Replacements in an antibody Fv modelled against a HicB antitoxin

The target was a type II toxin-antitoxin system HicB family antitoxin from Pseudomonadota.

Target sequence: MMFDYPVTLTPDDGTVLVTFADVPEAITFGADEEEALLNAIDALETGLSFYIDARKPLPAASEPAAG

Starting Fv, numbered sequentially along each chain: VH: QVQLVQSGAEVKKPGASVKVSCKASGYTFTRYLLSWVRQAPGQGLEWMGWISLDRGYTSYNQKLQGRVTMTTDTSTSTAYMELRSLRSDDTAVYYCARAERHLPDTLYYWGQGTLVTVSS VL: DIVMTQSPDSLAVSLGERATINCKSSQSYIDTGGIELLVTWYQQKPGQPPKLLIYWTDMRASGVPDRFSGSGSGTDFTLTISSLQAEDVAVYYCQSWYGRRATFGQGTKLEIK

In silico complex, binder last:
């Protein structure tokens, strides 16, 4: 299944913070935007797996923010 | 089975440094994030910082910034927390705790704690 | 950084009765992207490390009895023990993650009345 959740990348303290408005449980980092996006995929899969393991519905996806 | 085993108790004088180790077993070391949390006698929990075990990214409590360094040694599956310029109010039990790399607030497994006593 | 304030600092509850512990944050958002605040609850018994009870505000950790539940949103969060058992005597901590950092509440001591 394809995951289509908006992601926010925020430069912070020499790294790039990754957050998801619809999956606030998932937080990760990368050294730059490219690494941050790769980590974002793994972070989202990990976060959603906990919903599946708890037998909870997946969070609804919002529309992407500007950009 | 997942285990986090910490180094033994230490007694230090003010101005010294301490380095506490946390050795992991029973899981793949690099997939996780390790937090350090301390607790002064009779007091609550204080988050000190975390380190990502894959790349060594860190984030520290602002109150401790400049005095704390967290490192890892992946060949031995061991994390370290070093606190410098010790003061008497650094007397505490120091815990390591593990979370999923990308789910940092889910501290499922904790070390047994390491008492550090700072006395003149 | 965010401040997490628990109330009460201590409480005594009779066996089998409901215990309620509150946690209030100084902010309702993570500054980056408007991320909703989530609260984690830990139980700590004397001489032991903390134990994860509730994560993501309302998810029970594995092995945690059904009498424990979490709820809340915005700035106000609650841990509820629906029917207190003797083994529930402990100090309870809330924690929240804010940006790259975490903050614990000051703790709430729960005793048998």

All structures and outcomes described here were predicted by computation, and none was measured.

1. Heavy-chain H102->Y + Y108->M + light-chain L38->R underperformed the starting design, the first reference, in silico. H102 in CDR-H3 had hydrogen-bonded to target I27, T28 and D42 and lain against N39 and A43. Tyrosine may have been too large there, but the mutant had no reliable pose, and the replacements could not be judged separately.

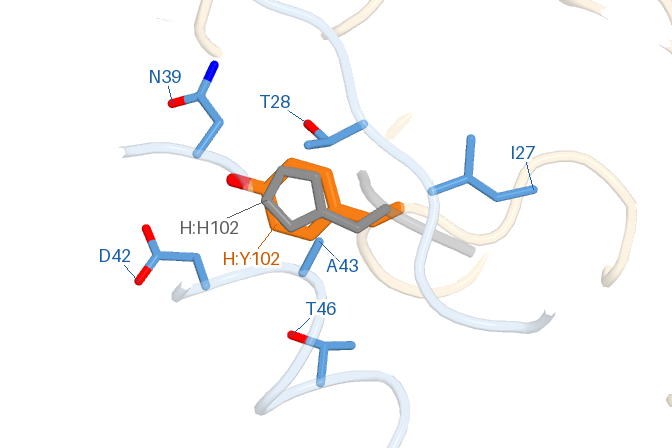
Heavy-chain H102->Y beside target I27, T28, N39, D42 and A43, with the old side chain gray, the new one orange and the target blue. In every panel, a dashed line is a polar contact in that particular model; the text counts only contacts that most of the models share.

2. Heavy-chain L103->K was predicted to be harmful. This CDR-H3 leucine had nestled among target E25, A26, T46, G47 and F50. With lysine the complex could not be placed confidently, probably because a charge is costly to bury in such a largely nonpolar site.

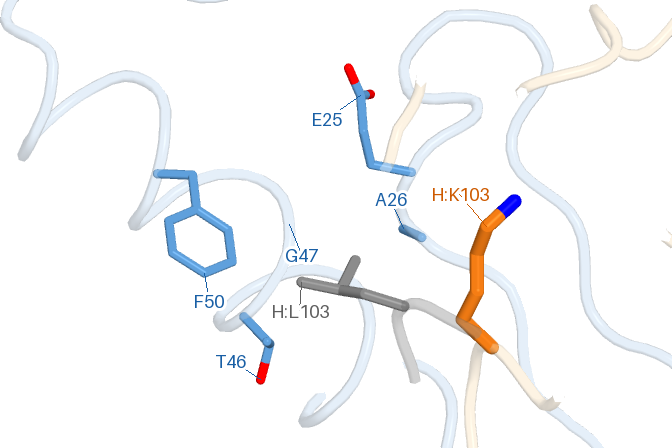
Heavy-chain L103->K with target E25, A26, T46, G47 and F50.

3. With heavy-chain L103->F + light-chain T32->S + M59->F + W97->F, the modelled interface improved, and the mutant became the reference. F103 occupied the leucine's site, gaining target A43 and losing F50. In CDR-L2, methionine 59 had touched only target K56, whereas phenylalanine also covered Y51 and A54. F97 gave up the tryptophan's contact with target I27, and S32 made no lasting contact. Broader nonpolar coverage was a plausible explanation, although no replacement was isolated.

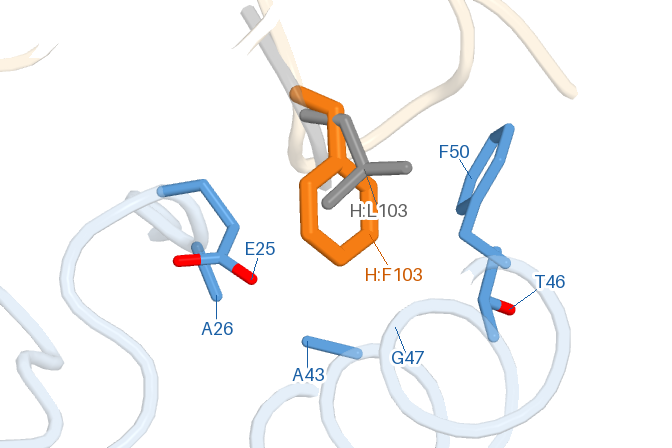
Heavy-chain L103->F with target E25, A26, A43, T46, G47 and F50.

4. Heavy-chain D54->S was predicted to be harmless but brought no gain, so the reference stayed. Neither side chain at this CDR-H2 position touched the target consistently.

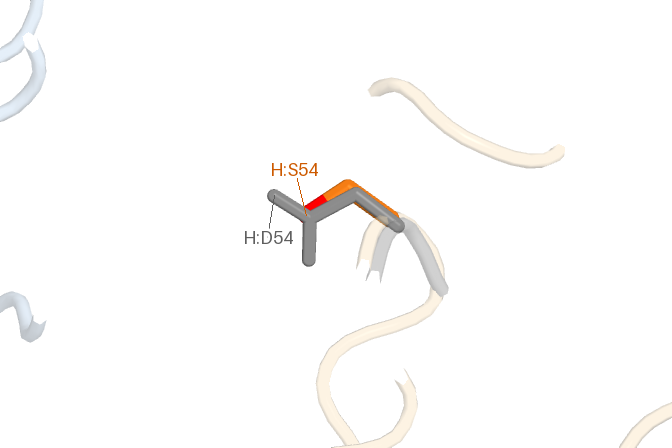
Heavy-chain D54->S, with no target residue near enough to draw.

5. The calculation disfavored heavy-chain Y57->T + E100->Y + light-chain L38->R. Y57 in CDR-H2 had rested on target T15 and G30 and hydrogen-bonded to the A31 backbone, while the shorter threonine only grazed F29. Y100 kept the contact with target F50, and R38 formed a salt bridge with target E25. Losing the ring at 57 may have outweighed that new ion pair.

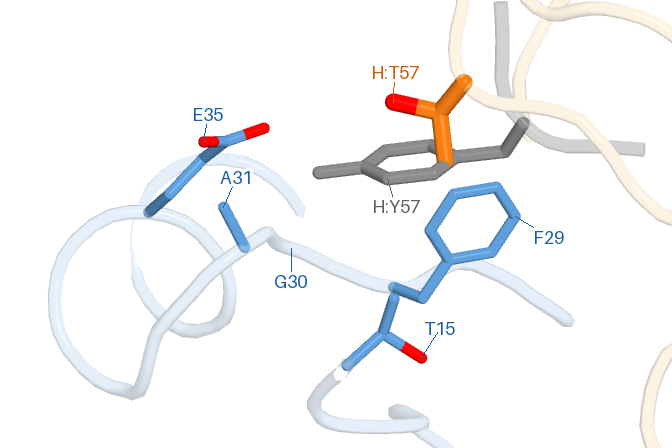
Heavy-chain Y57->T with target T15, F29, G30, A31 and E35.

6. Light-chain L38->F left the predicted outcome essentially unchanged and was not retained. In CDR-L1, phenylalanine kept the leucine's contacts with target P24 and E25 and added I27. The site evidently had room for a ring, but extra contact alone brought no advantage.

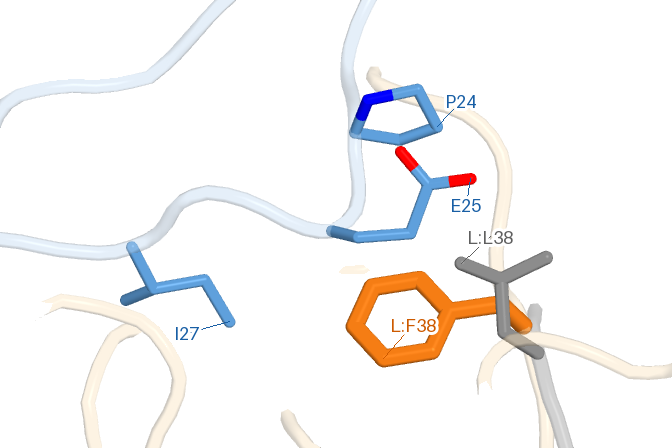
Light-chain L38->F with target P24, E25 and I27.

7. Light-chain I35->Q + E36->K + L38->F outperformed the reference in silico and replaced it. Q35 largely withdrew from target T19 and P24, while K36 settled against P24 and F38 covered P24 and E25. Since F38 alone had been neutral, the gain probably required at least one of its CDR-L1 neighbours. Exchanging glutamate for lysine may have suited this acidic target, though no salt bridge appeared.

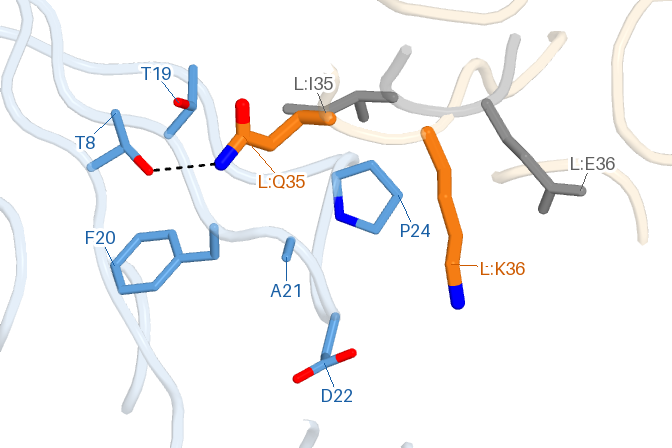
Light-chain I35->Q + E36->K near target T19, F20, A21, D22 and P24.

8. The modelled interface deteriorated with heavy-chain H102->Q + light-chain Q35->I + F38->Y. Glutamine preserved hydrogen bonds to target I27 and D42 but lost the bond to T28 and the packing against T28, N39 and D42. I35 recovered its earlier contacts, and Y38 matched those of phenylalanine. Suspicion therefore fell on the loss of histidine's compact polar ring, although the reversal at 35 could also have contributed.

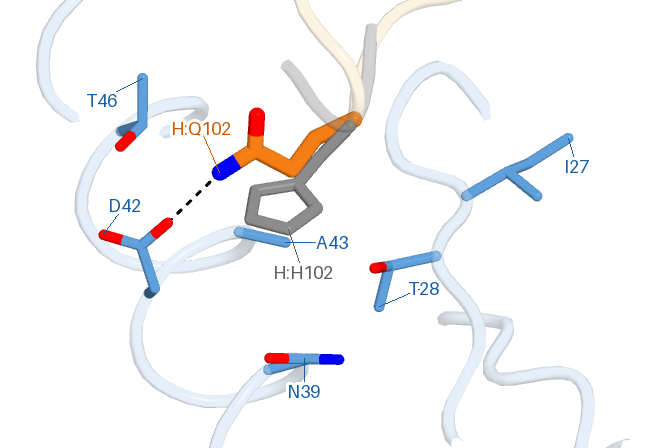
Heavy-chain H102->Q with target I27, T28, N39, D42, A43 and T46.

9. Heavy-chain L33->F + D54->S + D105->Q was favored by the calculation and became the reference. None of the old side chains had made steady contact. Now F33 in CDR-H1 met target F29, Q105 in CDR-H3 hydrogen-bonded to the target E25 backbone, and S54 brushed target E35. Heavy-chain R55 gained a salt bridge with target D32, while H102 lost its bonds to target I27 and T28. New contacts and reduced negative charge may both have helped, though S54 alone had earlier been neutral.

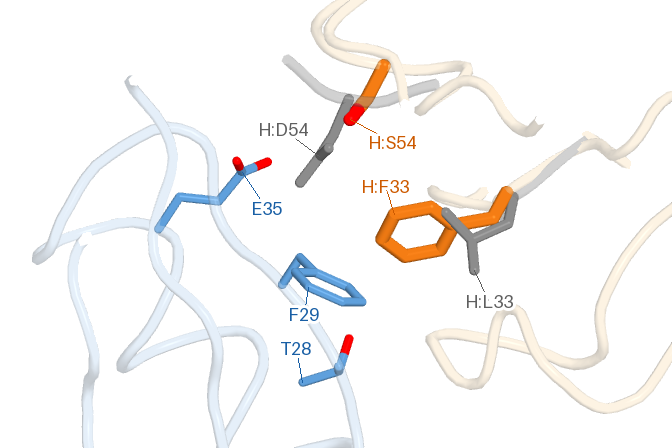
Heavy-chain L33->F + D54->S with target T28, F29 and E35, the old binder superimposed on the new pose.

10. Heavy-chain F33->L + R55->S + light-chain F59->Y underperformed by a wide margin in silico. L33 no longer reached target F29. Serine in CDR-H2 lost all of the arginine's contacts, including salt bridges with target D32 and E35. Y59 held target A54 and K56 but released F50 and Y51. The pose also shifted, so blame could not be assigned to one position.

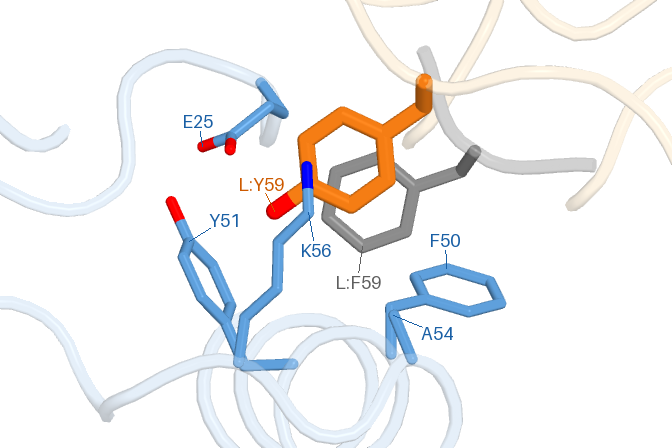
Light-chain F59->Y with target E25, F50, Y51, A54 and K56.

11. Heavy-chain E100->L was predicted to be helpful and was carried forward. The CDR-H3 glutamate had only skimmed target F50, whereas leucine packed against it. This single replacement suggested that the aromatic face preferred a hydrocarbon neighbour to a carboxylate. Light-chain Q35 and F38 lost contact with target P24, without cancelling the gain.

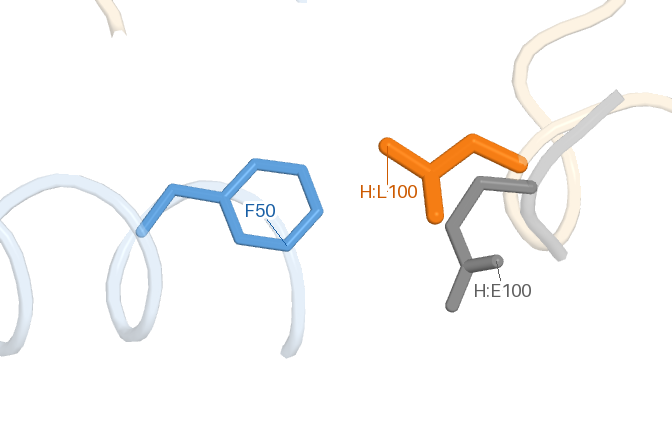
Heavy-chain E100->L beside target F50.

12. The calculation favored heavy-chain Y57->F + T106->I + light-chain R100->K, which became the reference. F57 kept the tyrosine's packing on target T15, F29, G30 and A31 without its hydrogen bonds, suggesting that the ring mattered more than the hydroxyl. K100 in CDR-L3 gave up salt bridges with target D12 and D13, but kept the D12 backbone bond and added one to T15. I106 made no steady contact. These changes did not clearly explain the gain.

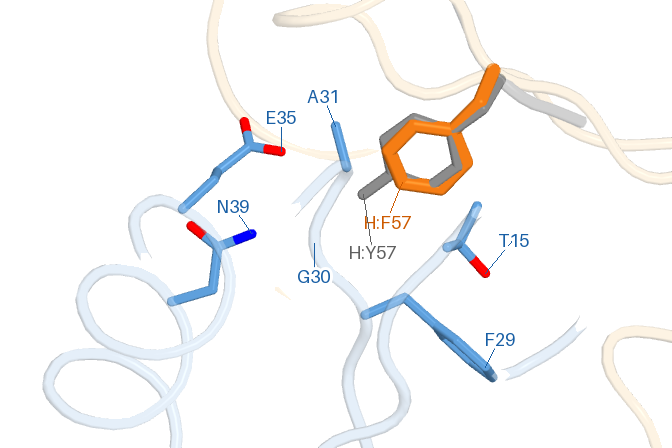
Heavy-chain Y57->F with target T15, F29, G30, A31, E35 and N39.

13. Light-chain D58->N performed about as well as the reference in silico and was not kept. Asparagine lost the CDR-L2 salt bridge with target K56 and scarcely touched that residue. The ion pair apparently contributed little, as is common where water can compete.

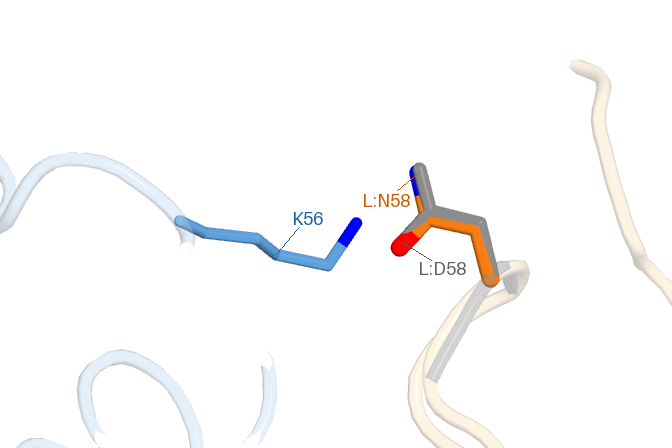
Light-chain D58->N beside target K56.

14. With light-chain W56->Y, the modelled interface deteriorated sharply, and the reference stood. This CDR-L2 tryptophan had spanned target E25, A26, G47, F50 and Y51. Tyrosine kept the hydrogen bond to the E25 backbone but packed only on E25 and F50, and heavy-chain Q105 lost its own bond to E25. The larger indole seemed necessary to fill the space between the target's loop and helix.

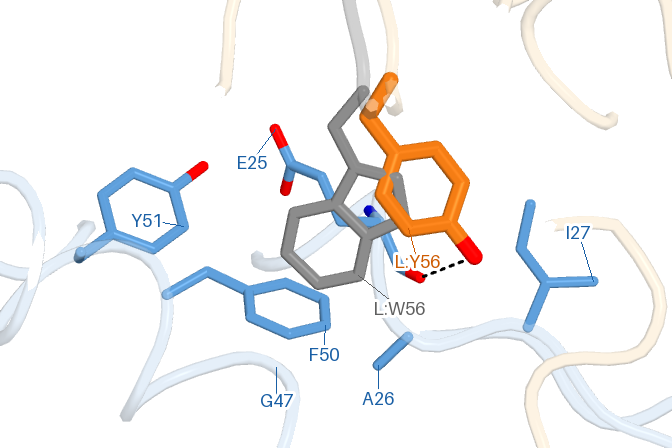
Light-chain W56->Y with target E25, A26, I27, G47, F50 and Y51.

15. Heavy-chain R55->T + F57->T + F103->W + P104->L was strongly disfavored by the calculation. T55 and T57 lost their hold on the target stretch around A31, and L104 lost the proline's contact with target F29. W103 touched target I27 and A43 but left A26, T46 and F50, perhaps being too bulky for the site. With several anchors disturbed together, their individual costs remained unknown.

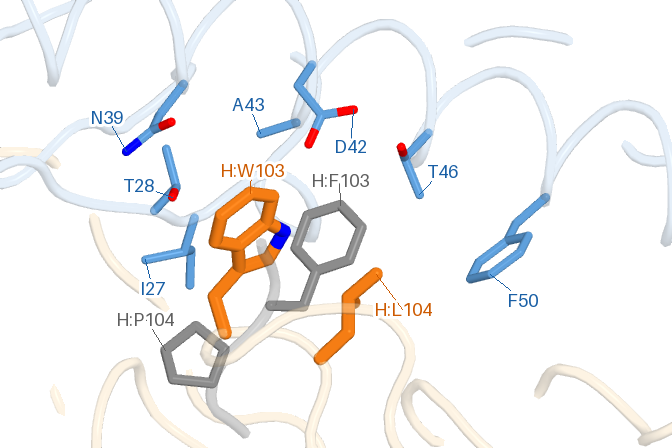
Heavy-chain F103->W + P104->L with target I27, T28, N39, D42, A43, T46 and F50.

Mutant 12 was the best design overall and far outperformed the start in silico, with a confidently modelled interface.

Final sequence: VH: QVQLVQSGAEVKKPGASVKVSCKASGYTFTRYFLSWVRQAPGQGLEWMGWISLSRGFTSYNQKLQGRVTMTTDTSTSTAYMELRSLRSDDTAVYYCARALRHFPQILYYWGQGTLVTVSS VL: DIVMTQSPDSLAVSLGERATINCKSSQSYIDSGGQKLFVTWYQQKPGQPPKLLIYWTDFRASGVPDRFSGSGSGTDFTLTISSLQAEDVAVYYCQSFYGKRATFGQGTKLEIK

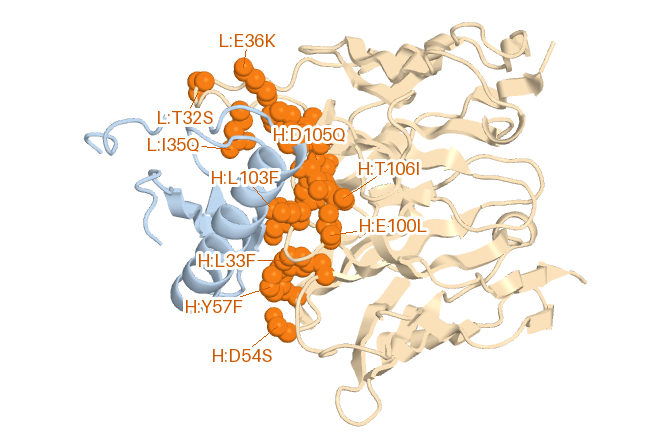
The final complex, with the target pale blue, the binder pale orange and the replaced side chains as orange spheres.

The predictions favored nonpolar coverage of two target patches. Around target A26, T46, F50 and Y51, they preferred light-chain W56 and F59 with heavy-chain L100 and F103. Around target F29 to A31, they preferred rings at heavy-chain 33 and 57, alongside W50 and P104. Polar support came from heavy-chain H102 at target N39 and D42, R101 at D42, R55 at D32 and Q105 at the E25 backbone.

The clearest evidence, from single replacements, argued against lysine at heavy-chain 103, glutamate at heavy-chain 100 and tyrosine at light-chain 56. Combined mutants also cautioned against shortening heavy-chain 55 or 57, replacing H102, or enlarging 103 to tryptophan. Light-chain 38 and 58 tolerated conservative changes, and a salt bridge at either position was a poor guide to the predicted outcome.